Mutating an antibody Fv against a bacterial carrier domain-containing protein

The target is a bacterial carrier domain-containing protein: MISDKLKKSILKTLELEDWDIRDETTADQIPGWDSLNHVRVIMDVEKAYSVRLKGLEILKLKNIGELQRLVDSKHG

The starting Fv, numbered sequentially along its heavy (H:) and light (L:) chains, is: VH: QVQLQESGPGLVKPSQTLSLTCSFSGFSLSTSGMGVGWIRQPSGKGLEWLAHIDSKDKKYYNPSLKSRLTISKDTSKNQVSLKITSVTAADTAVYFCAHVLLPGELLLYWGQGTLVTVSS VL: DIQMTQSTSSLSASVGDRVTITCRASQSVHFVLNWYQQKPGKAVKLLIYYARYLNSGVPSRFSGSGSGTDYTLTISSLQQEDFATYFCQQTVNLPLTFGQGTKLEIK

This is the structural model for those sequences.
């Protein structure tokens, strides 16, 4: 399940007031998720969770649910 | 293991159409976020992105060449094709195909390239 | 179009040296910048993506840094196998554009 913390971080970066974000939601289904904002979302999530994500971990992400599980797995 | 291999004619006469095929394995264009792109490099020079296509058949072209470029895919054969019309000597280059990861347009895996010479 | 400039076309260094290769964009690319390694007769390799993330299998002596318009690739202790040409690339806007390349030559 997508936490409020992750959803708020994504929406803030994308300058969206609200959007239906679910575990299976992919980047191309969310307005404004281009290459620039992809990088900004990743870096803003790192900041919000006080974690550092590894390159291989980022490249494996298929949907927002996997991003949620990845940040939950970190000690931060 | 992701592998890509380019095939092309080697030699093309000016004004003809250059046709290139990228055959790949280790990923599928039926999977969201997957794409294939084309980059070229004239001898001793830099890299020029030409086009790429994603799993939803969205096509992206270098604007300076768009009128001459056509990219297409055959998902069942794991192939992507590029055509370049009205070639000149300026189109002589090594042509690479690469796995494009979207979003972000990372050129994650590249083929070894195929030389195409445009000669009269 | 965003122009990517690598002001140094060729750089000579010795094994063990710390090497820095620079890349400047004509406008801010906001960390959406990648580094590639090209060796003759081999497939081009992605080294660093999004300015600072190390690709799988790339030795830890490689690192990337920078922001805005100015980015660097650093090799902390140069090895014999690092002889190659290095290209930066932006993917903020189409067309995707590369720097002209920096050829690293081992003394």
């Amino acid at each position: 399940m997508i936490s409020d913390k992750l959803k708020k971080s994504i929406l803030k970066t994308l300058e969206l007031e609200d959007w239906d974000i679910r575990d299976e939601t992919t980047a191309d289904q969310i307005p404004g998720w281009d290459s620039l904002n992809h990088v900004r979302v990743i870096m803003d999530v790192e900041k919000a969770y006080s974690v550092r994500l590894k390159g291989l971990e980022i490249l494996k992400l298929k949907n927002i649910g996997e991003l949620q599980r990845l940040v939950d797995s970190k000690h931060g | 293991q992701v592998q890509l291999q380019e095939s092309g004619p080697g030699l093309v006469k000016p004004s003809q159409t250059l046709s290139l095929t990228c055959s790949f394995s280790g990923f599928s264009l039926s999977t969201s976020g997957m794409g294939v792109g084309w980059i070229r490099q004239p001898s001793g020079k830099g890299l020029e992105w030409l086009a790429h296509i994603d799993s939803k058949d969205k096509k992206y072209y270098n604007p300076s060449l768009k009128s001459r470029l056509t990219i297409s895919k055959d998902t069942s054969k794991n192939q992507v094709s590029l055509k370049i019309t009205s070639v000149t000597a300026a189109d002589t280059a090594v042509y690479f195909c690469a796995h494009v990861l979207l979003p972000g347009e990372l050129l994650l895996y590249w083929g070894q390239g195929t030389l195409v010479t445009v000669s009269s | 179009d965003i122009q990517m400039t690598q002001s140094t076309s060729s750089l000579s260094a010795s094994v063990g040296d710390r090497v820095t290769i620079t890349c400047r964009a004509s406008q801010s690319v906001h960390f959406v910048l990648n580094w590639y390694q090209q060796k003759p007769g081999k497939a081009v390799k992605l080294l660093i993506y999004y300015a600072r993330y190390l690709n799988s299998g790339v030795p830890s002596r490689f690192s990337g840094s920078g922001s805005g318009t100015d980015y660097t690739l650093t090799i902390s202790s140069l090895q014999q196998e690092d002889f190659a040409t290095y290209f930066c690339q932006q993917t903020v806007n189409l067309p995707l554009t590369f720097g002209q390349g920096t050829k690293l030559e081992i003394k």

All structures and binding outcomes here are computed predictions, not measurements.

1. Problem: Is the mutant with H:p.Leu101Phe and L:p.Phe31His a weaker or stronger partner for the target? Solution: Weaker, the prediction says. In CDR-H3, H:Phe101 rests against target Leu59, which leucine only grazes, and in CDR-L1, histidine keeps phenylalanine's contact with target Met43. L:Tyr53 gains target Ile42, but H:Pro103 loses target Ala27 and Trp33. The bulkier H:Phe101 may displace its loop, though neither mutation is tested alone.

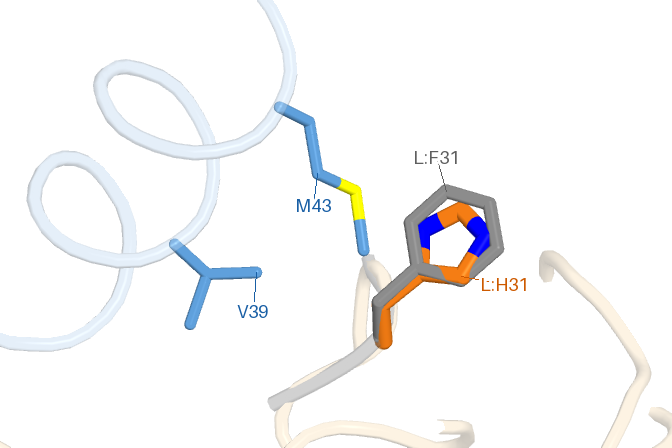
L:p.Phe31His beside target Val39 and Met43, with the old side chain gray, the new one orange and target residues blue. Each close-up shows one of several predicted models, with close polar atoms joined by dashes; the text goes by what most predictions agree on, which may be fewer bonds.

2. Problem: In what direction, if any, would L:p.Tyr49Thr move binding? Solution: Sharply downward, as modelled. This framework tyrosine hydrogen-bonds to the backbone of target Gly55 and lies against Gly55 and Leu59. With threonine, no reliable complex emerges, perhaps because a short, branched side chain cannot replace the ring.

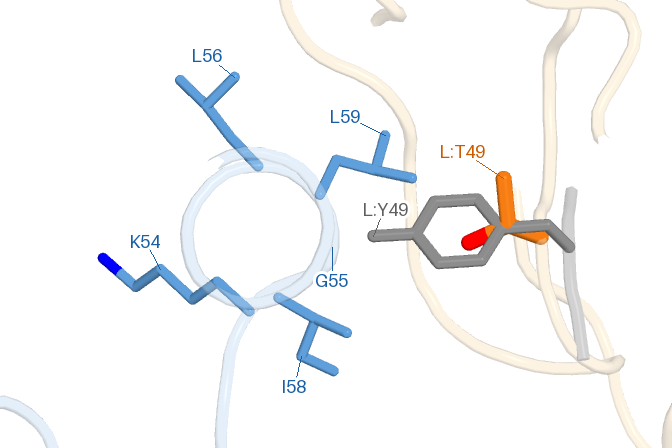
L:p.Tyr49Thr with target Gly55, Ile58 and Leu59.

3. Problem: Should we prioritize H:p.Gly104Thr when choosing binders to make? Solution: No, predicted binding falls. This CDR-H3 glycine makes a backbone hydrogen bond to target Ser35, and the mutant cannot be placed with confidence. The loop may need glycine's small size or flexibility.

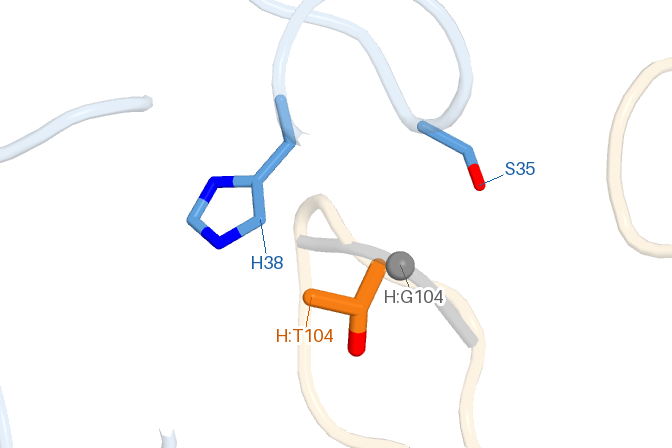
H:p.Gly104Thr with target Ser35 and His38.

4. Problem: Would we expect H:p.Gly104Ser with L:p.Phe31Leu to bind less well than the parent sequence? Solution: Yes, weaker binding is expected. The mutant's placement is uncertain, so we cannot follow glycine's bond to target Ser35 or phenylalanine's contact with target Met43. Either mutation could be responsible.

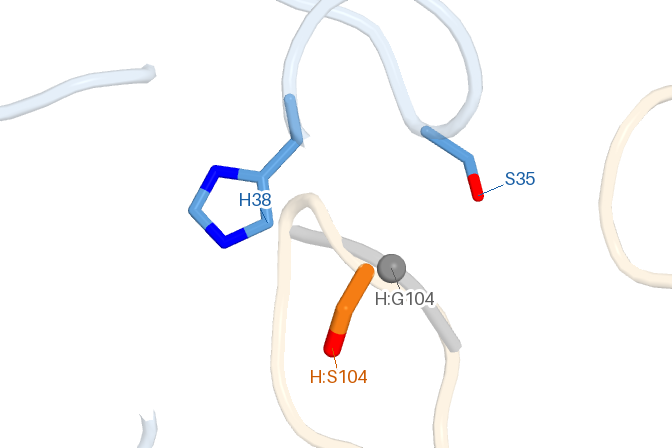
H:p.Gly104Ser with target Ser35 and His38.

5. Problem: Does H:p.Ser32His make a weaker or stronger partner? Solution: Weaker, by prediction. The CDR-H1 serine brushes target Thr26 and Asp28, while histidine brushes only Asp28. Such faint contacts hardly explain the decline.

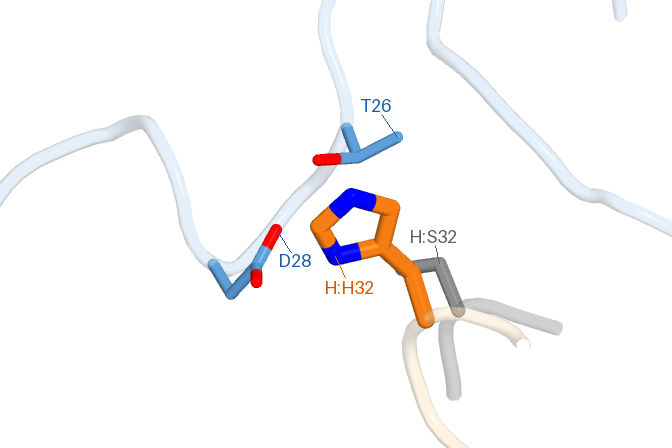
H:p.Ser32His with target Thr26 and Asp28.

6. Problem: Which way, if any, would L:p.Tyr53Asn move binding? Solution: Far downward, the prediction suggests. This CDR-L2 tyrosine hydrogen-bonds to target Glu46 and leans on target Ile58, whereas the mutant finds no dependable arrangement. Asparagine can form hydrogen bonds, but probably lacks the reach and surface to do both jobs.

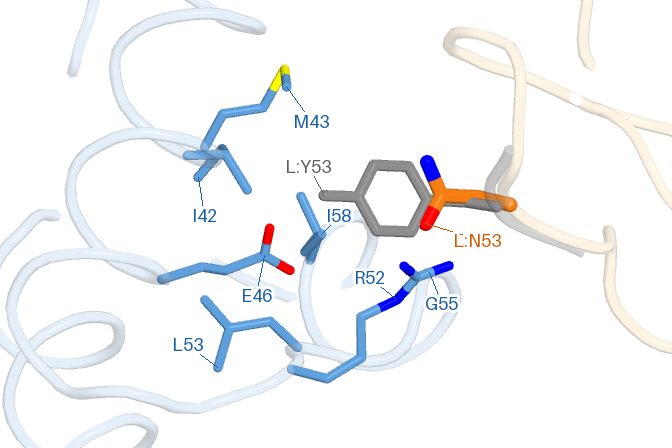
L:p.Tyr53Asn with target Ile42, Glu46 and Ile58.

7. Problem: Does L:p.Phe31Ile deserve priority? Solution: No, computed binding falls. Isoleucine keeps the contact with target Met43 and adds target Val39, so lost partners do not explain the result. A flat aromatic face may suit methionine's sulfur better than a branched chain does.

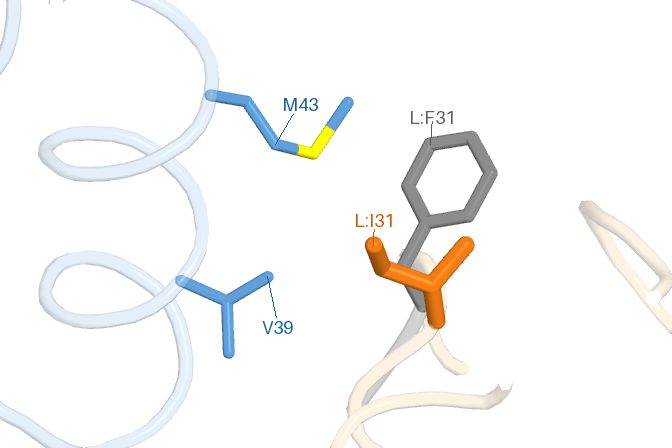
L:p.Phe31Ile with target Val39 and Met43.

8. Problem: Would we anticipate poorer binding from L:p.Tyr49Ser than from the parent sequence? Solution: Yes, weaker binding is predicted. Serine gives up the contacts with target Gly55 and Leu59 and makes no lasting ones, although L:Tyr53 picks up target Leu53. The missing ring is again the likely cause, with a milder penalty than for threonine.

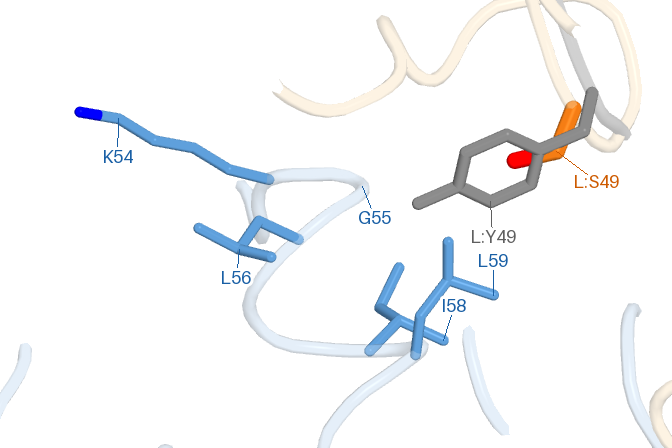
L:p.Tyr49Ser with target Gly55, Ile58 and Leu59.

9. Problem: Is the L:p.Leu54Phe mutant a weaker or stronger partner? Solution: Stronger, as modelled, and it becomes the parent sequence. The CDR-L2 leucine skims target Gly55, and phenylalanine skims target Leu56 as well. These marginal contacts offer little explanation for the gain.

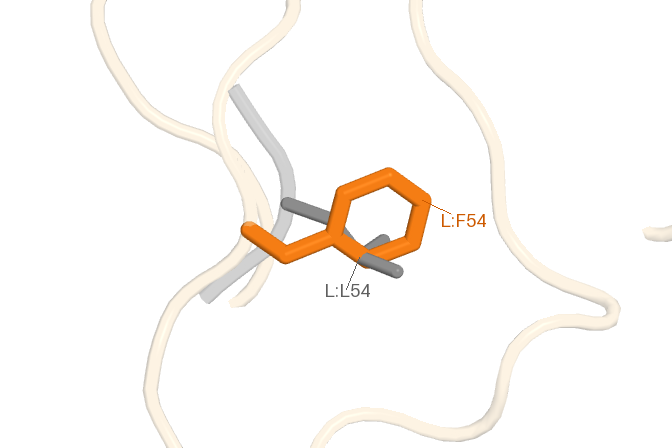
L:p.Leu54Phe, with no target residue close enough to draw.

10. Problem: In what direction, if any, would L:p.Tyr49Glu shift binding? Solution: Steeply downward, by prediction. Where tyrosine covers target Gly55 and Leu59, glutamate yields no trustworthy complex. It removes the ring and would bring a charge to a largely nonpolar patch, both plausibly costly.

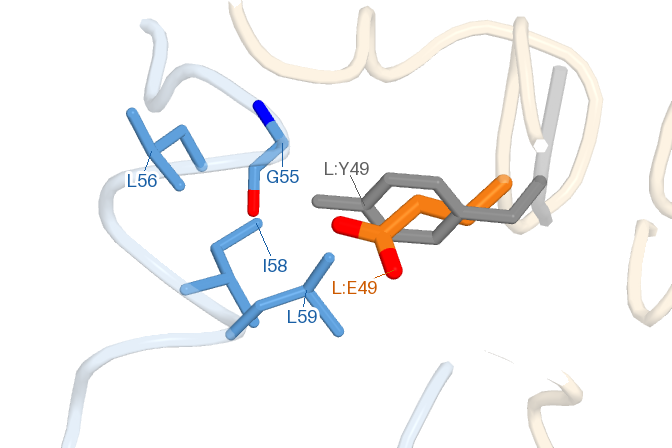
L:p.Tyr49Glu with target Gly55, Leu56, Ile58 and Leu59.

11. Problem: Should H:p.Pro103Asn be among the first we make? Solution: No, predicted binding falls greatly. This CDR-H3 proline nestles against target Ala27, Trp33 and His38, and with asparagine the binding geometry is unresolved. Proline probably both stiffens the loop and offers a nonpolar surface to the aromatic rings.

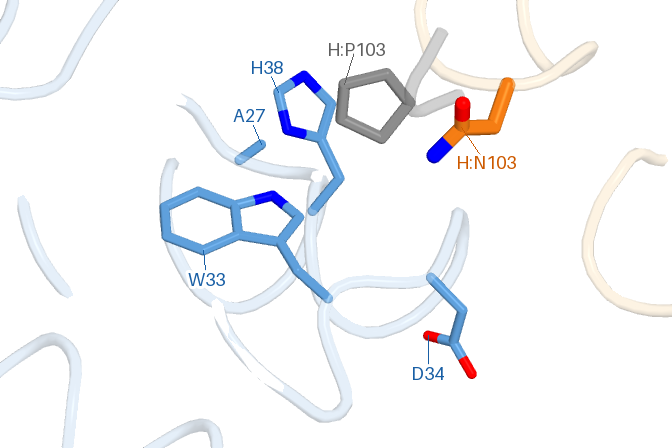
H:p.Pro103Asn laid onto the pose of the parent sequence, with target Ala27, Trp33, Asp34 and His38.

12. Problem: Would we expect L:p.Phe31Glu to bind less well than the parent sequence? Solution: Yes, weaker binding is expected. Glutamate still meets target Met43, but a charged side chain is presumably a poorer neighbour for methionine than phenylalanine is. Keeping a contact does not guarantee keeping its value.

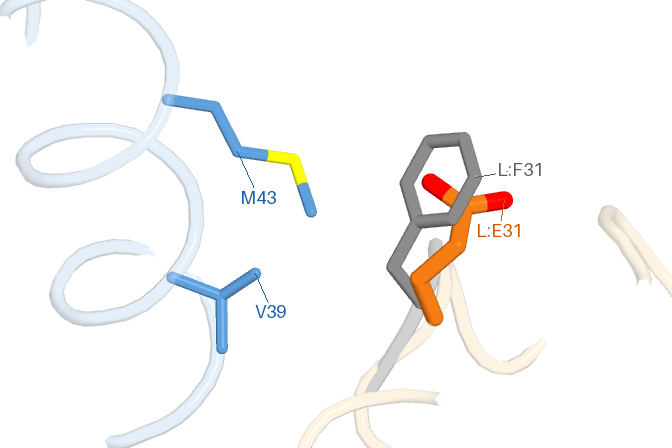
L:p.Phe31Glu with target Val39 and Met43.

13. Problem: Does L:p.Val32Thr give a weaker or stronger partner? Solution: Weaker, as computed. The CDR-L1 valine sits against target Leu36 and Val39. Threonine keeps only Val39, and L:Tyr50 loses target Ile42. Since valine and threonine have similar shapes, the likely cost is a hydroxyl on a hydrophobic helix face.

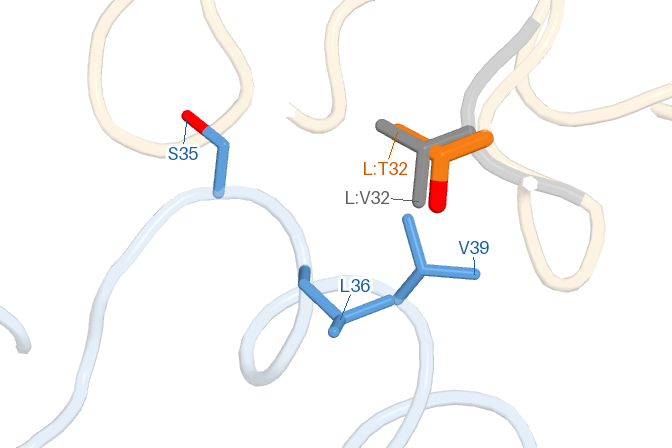
L:p.Val32Thr with target Ser35, Leu36 and Val39.

14. Problem: Which way, if any, would H:p.Asp54Asn with H:p.Glu105Ile move binding? Solution: Far upward, by prediction, and both join the parent sequence. H:54, in CDR-H2, has no persistent target contact before or after. In CDR-H3, glutamate's hydrogen bond to target Ser35 gives way to isoleucine packing, and H:Gly104 loses its backbone bond to that serine. Meanwhile CDR-L3 engages: L:Thr91 gains a backbone hydrogen bond to target Ser35, and L:Val92 meets target Leu36. Isoleucine may avoid the cost of burying a charge and let the loops resettle, but both mutations remove a negative charge and we cannot divide the credit.

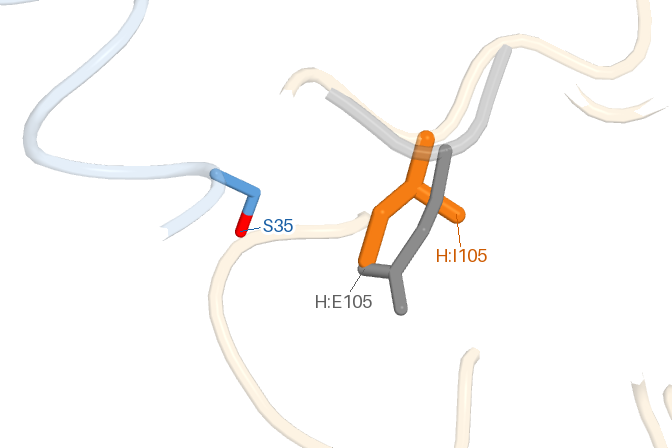
H:p.Glu105Ile with target Ser35.

15. Problem: Should we prioritize L:p.Ser56Trp? Solution: There is no particular reason to, as predicted binding is about the same, and serine stays. In CDR-L2, tryptophan settles against target Leu56, which serine scarcely reaches. Added contact need not bring added benefit.

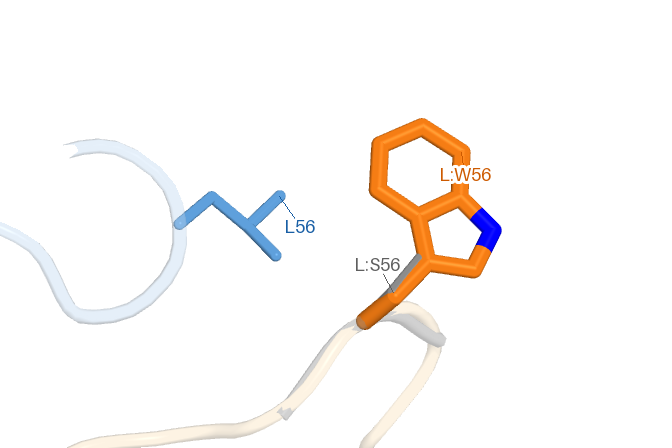
L:p.Ser56Trp with target Leu56.

16. Problem: Would we anticipate poorer binding from L:p.Tyr49Phe than from the parent sequence? Solution: No, better binding is predicted, and the mutation is kept. The hydrogen bond to target Gly55 disappears, while the ring still covers target Gly55 and Leu59 and now reaches Ile58. Set beside threonine, serine and glutamate, this suggests that the ring matters and the hydroxyl is dispensable.

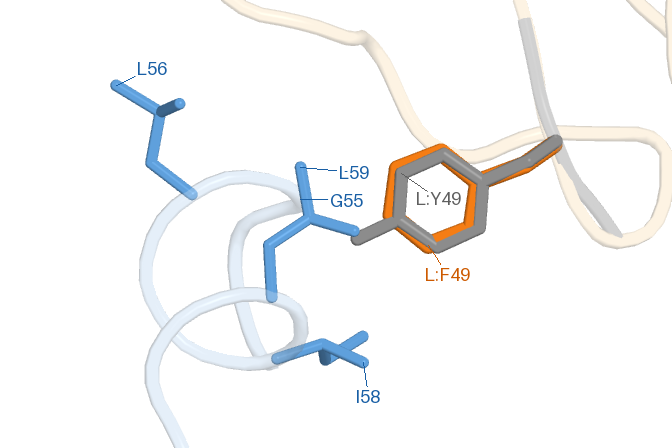
L:p.Tyr49Phe with target Gly55, Leu56, Ile58 and Leu59.

17. Problem: Does the reversion L:p.Phe54Leu make a weaker or stronger partner? Solution: Apparently neither, as modelled, so the parent sequence keeps phenylalanine. Both residues only graze target Gly55 and Leu56. Phenylalanine's earlier advantage may depend on the surrounding sequence, or may be less secure than it first looks.

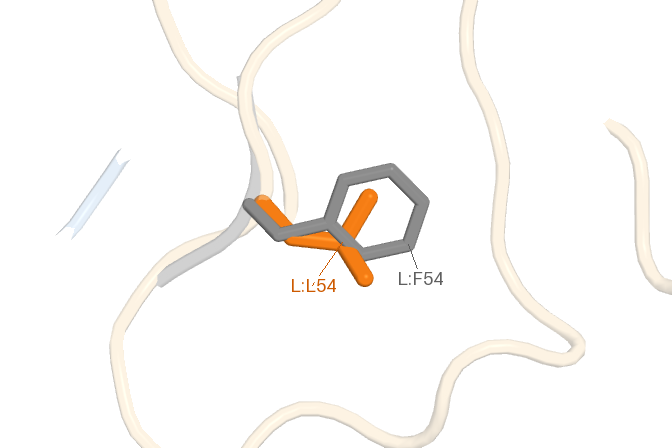
L:p.Phe54Leu, with no target residue near enough to show.

18. Problem: In what direction, if any, would L:p.Arg52Ile move binding? Solution: Predicted binding roughly stays put, and arginine remains. This CDR-L2 arginine touches target Met43 and forms a salt bridge with target Glu46, but also lies near the positive charge of target Arg52. Isoleucine keeps only the Met43 contact, so the lost attraction and the relieved repulsion may cancel.

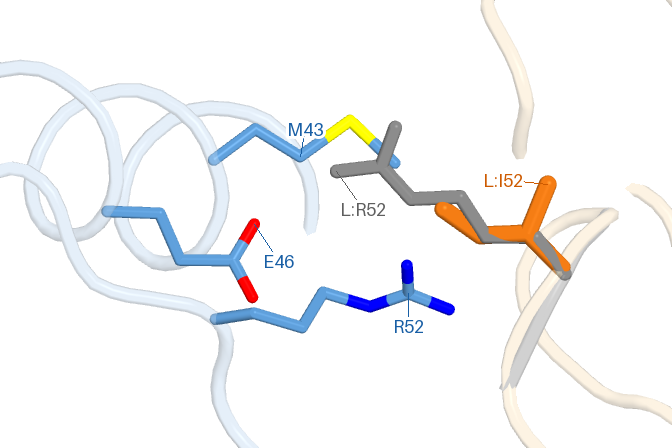
L:p.Arg52Ile with target Met43, Glu46 and Arg52.

The best design carries H:p.Asp54Asn, H:p.Glu105Ile, L:p.Tyr49Phe and L:p.Leu54Phe. Its complex is confidently modelled, and it is predicted to bind far better than the starting Fv: VH: QVQLQESGPGLVKPSQTLSLTCSFSGFSLSTSGMGVGWIRQPSGKGLEWLAHINSKDKKYYNPSLKSRLTISKDTSKNQVSLKITSVTAADTAVYFCAHVLLPGILLLYWGQGTLVTVSS VL: DIQMTQSTSSLSASVGDRVTITCRASQSVHFVLNWYQQKPGKAVKLLIFYARYFNSGVPSRFSGSGSGTDYTLTISSLQQEDFATYFCQQTVNLPLTFGQGTKLEIK

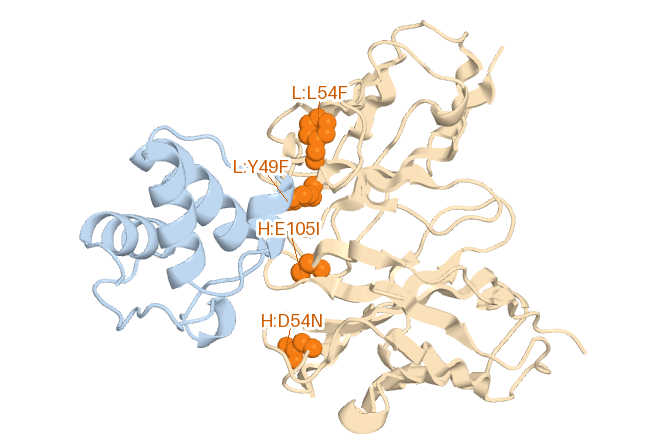
The final complex, with the target pale blue, the binder pale orange and side chains that differ from the start as orange spheres.

What, then, does this target want? The predictions favor a largely nonpolar surface rich in rings. On the light chain, that means phenylalanine at L:49 over target Gly55, Ile58 and Leu59, and tyrosine at L:53 between target Glu46 and Ile58. L:Phe31 and L:Val32 are preferred against the target helix bearing Leu36, Val39 and Met43. On the heavy chain, the predictions favor H:Pro103 against target Trp33 and His38, glycine at H:104, and the uncharged combination of H:Asn54 and H:Ile105, with CDR-L3 meeting target Ser35 and Leu36. L:Tyr50 on the same helix and the salt bridge from H:Lys56 to target Asp28 are present in both the starting and final complexes, though no mutation tests them.

The predictions discourage short or charged replacements for the rings at L:31, L:49 and L:53, polar residues at L:32 or H:103, and added bulk at H:32 or H:104. They leave more freedom at L:52, L:56 and, in the final background, L:54.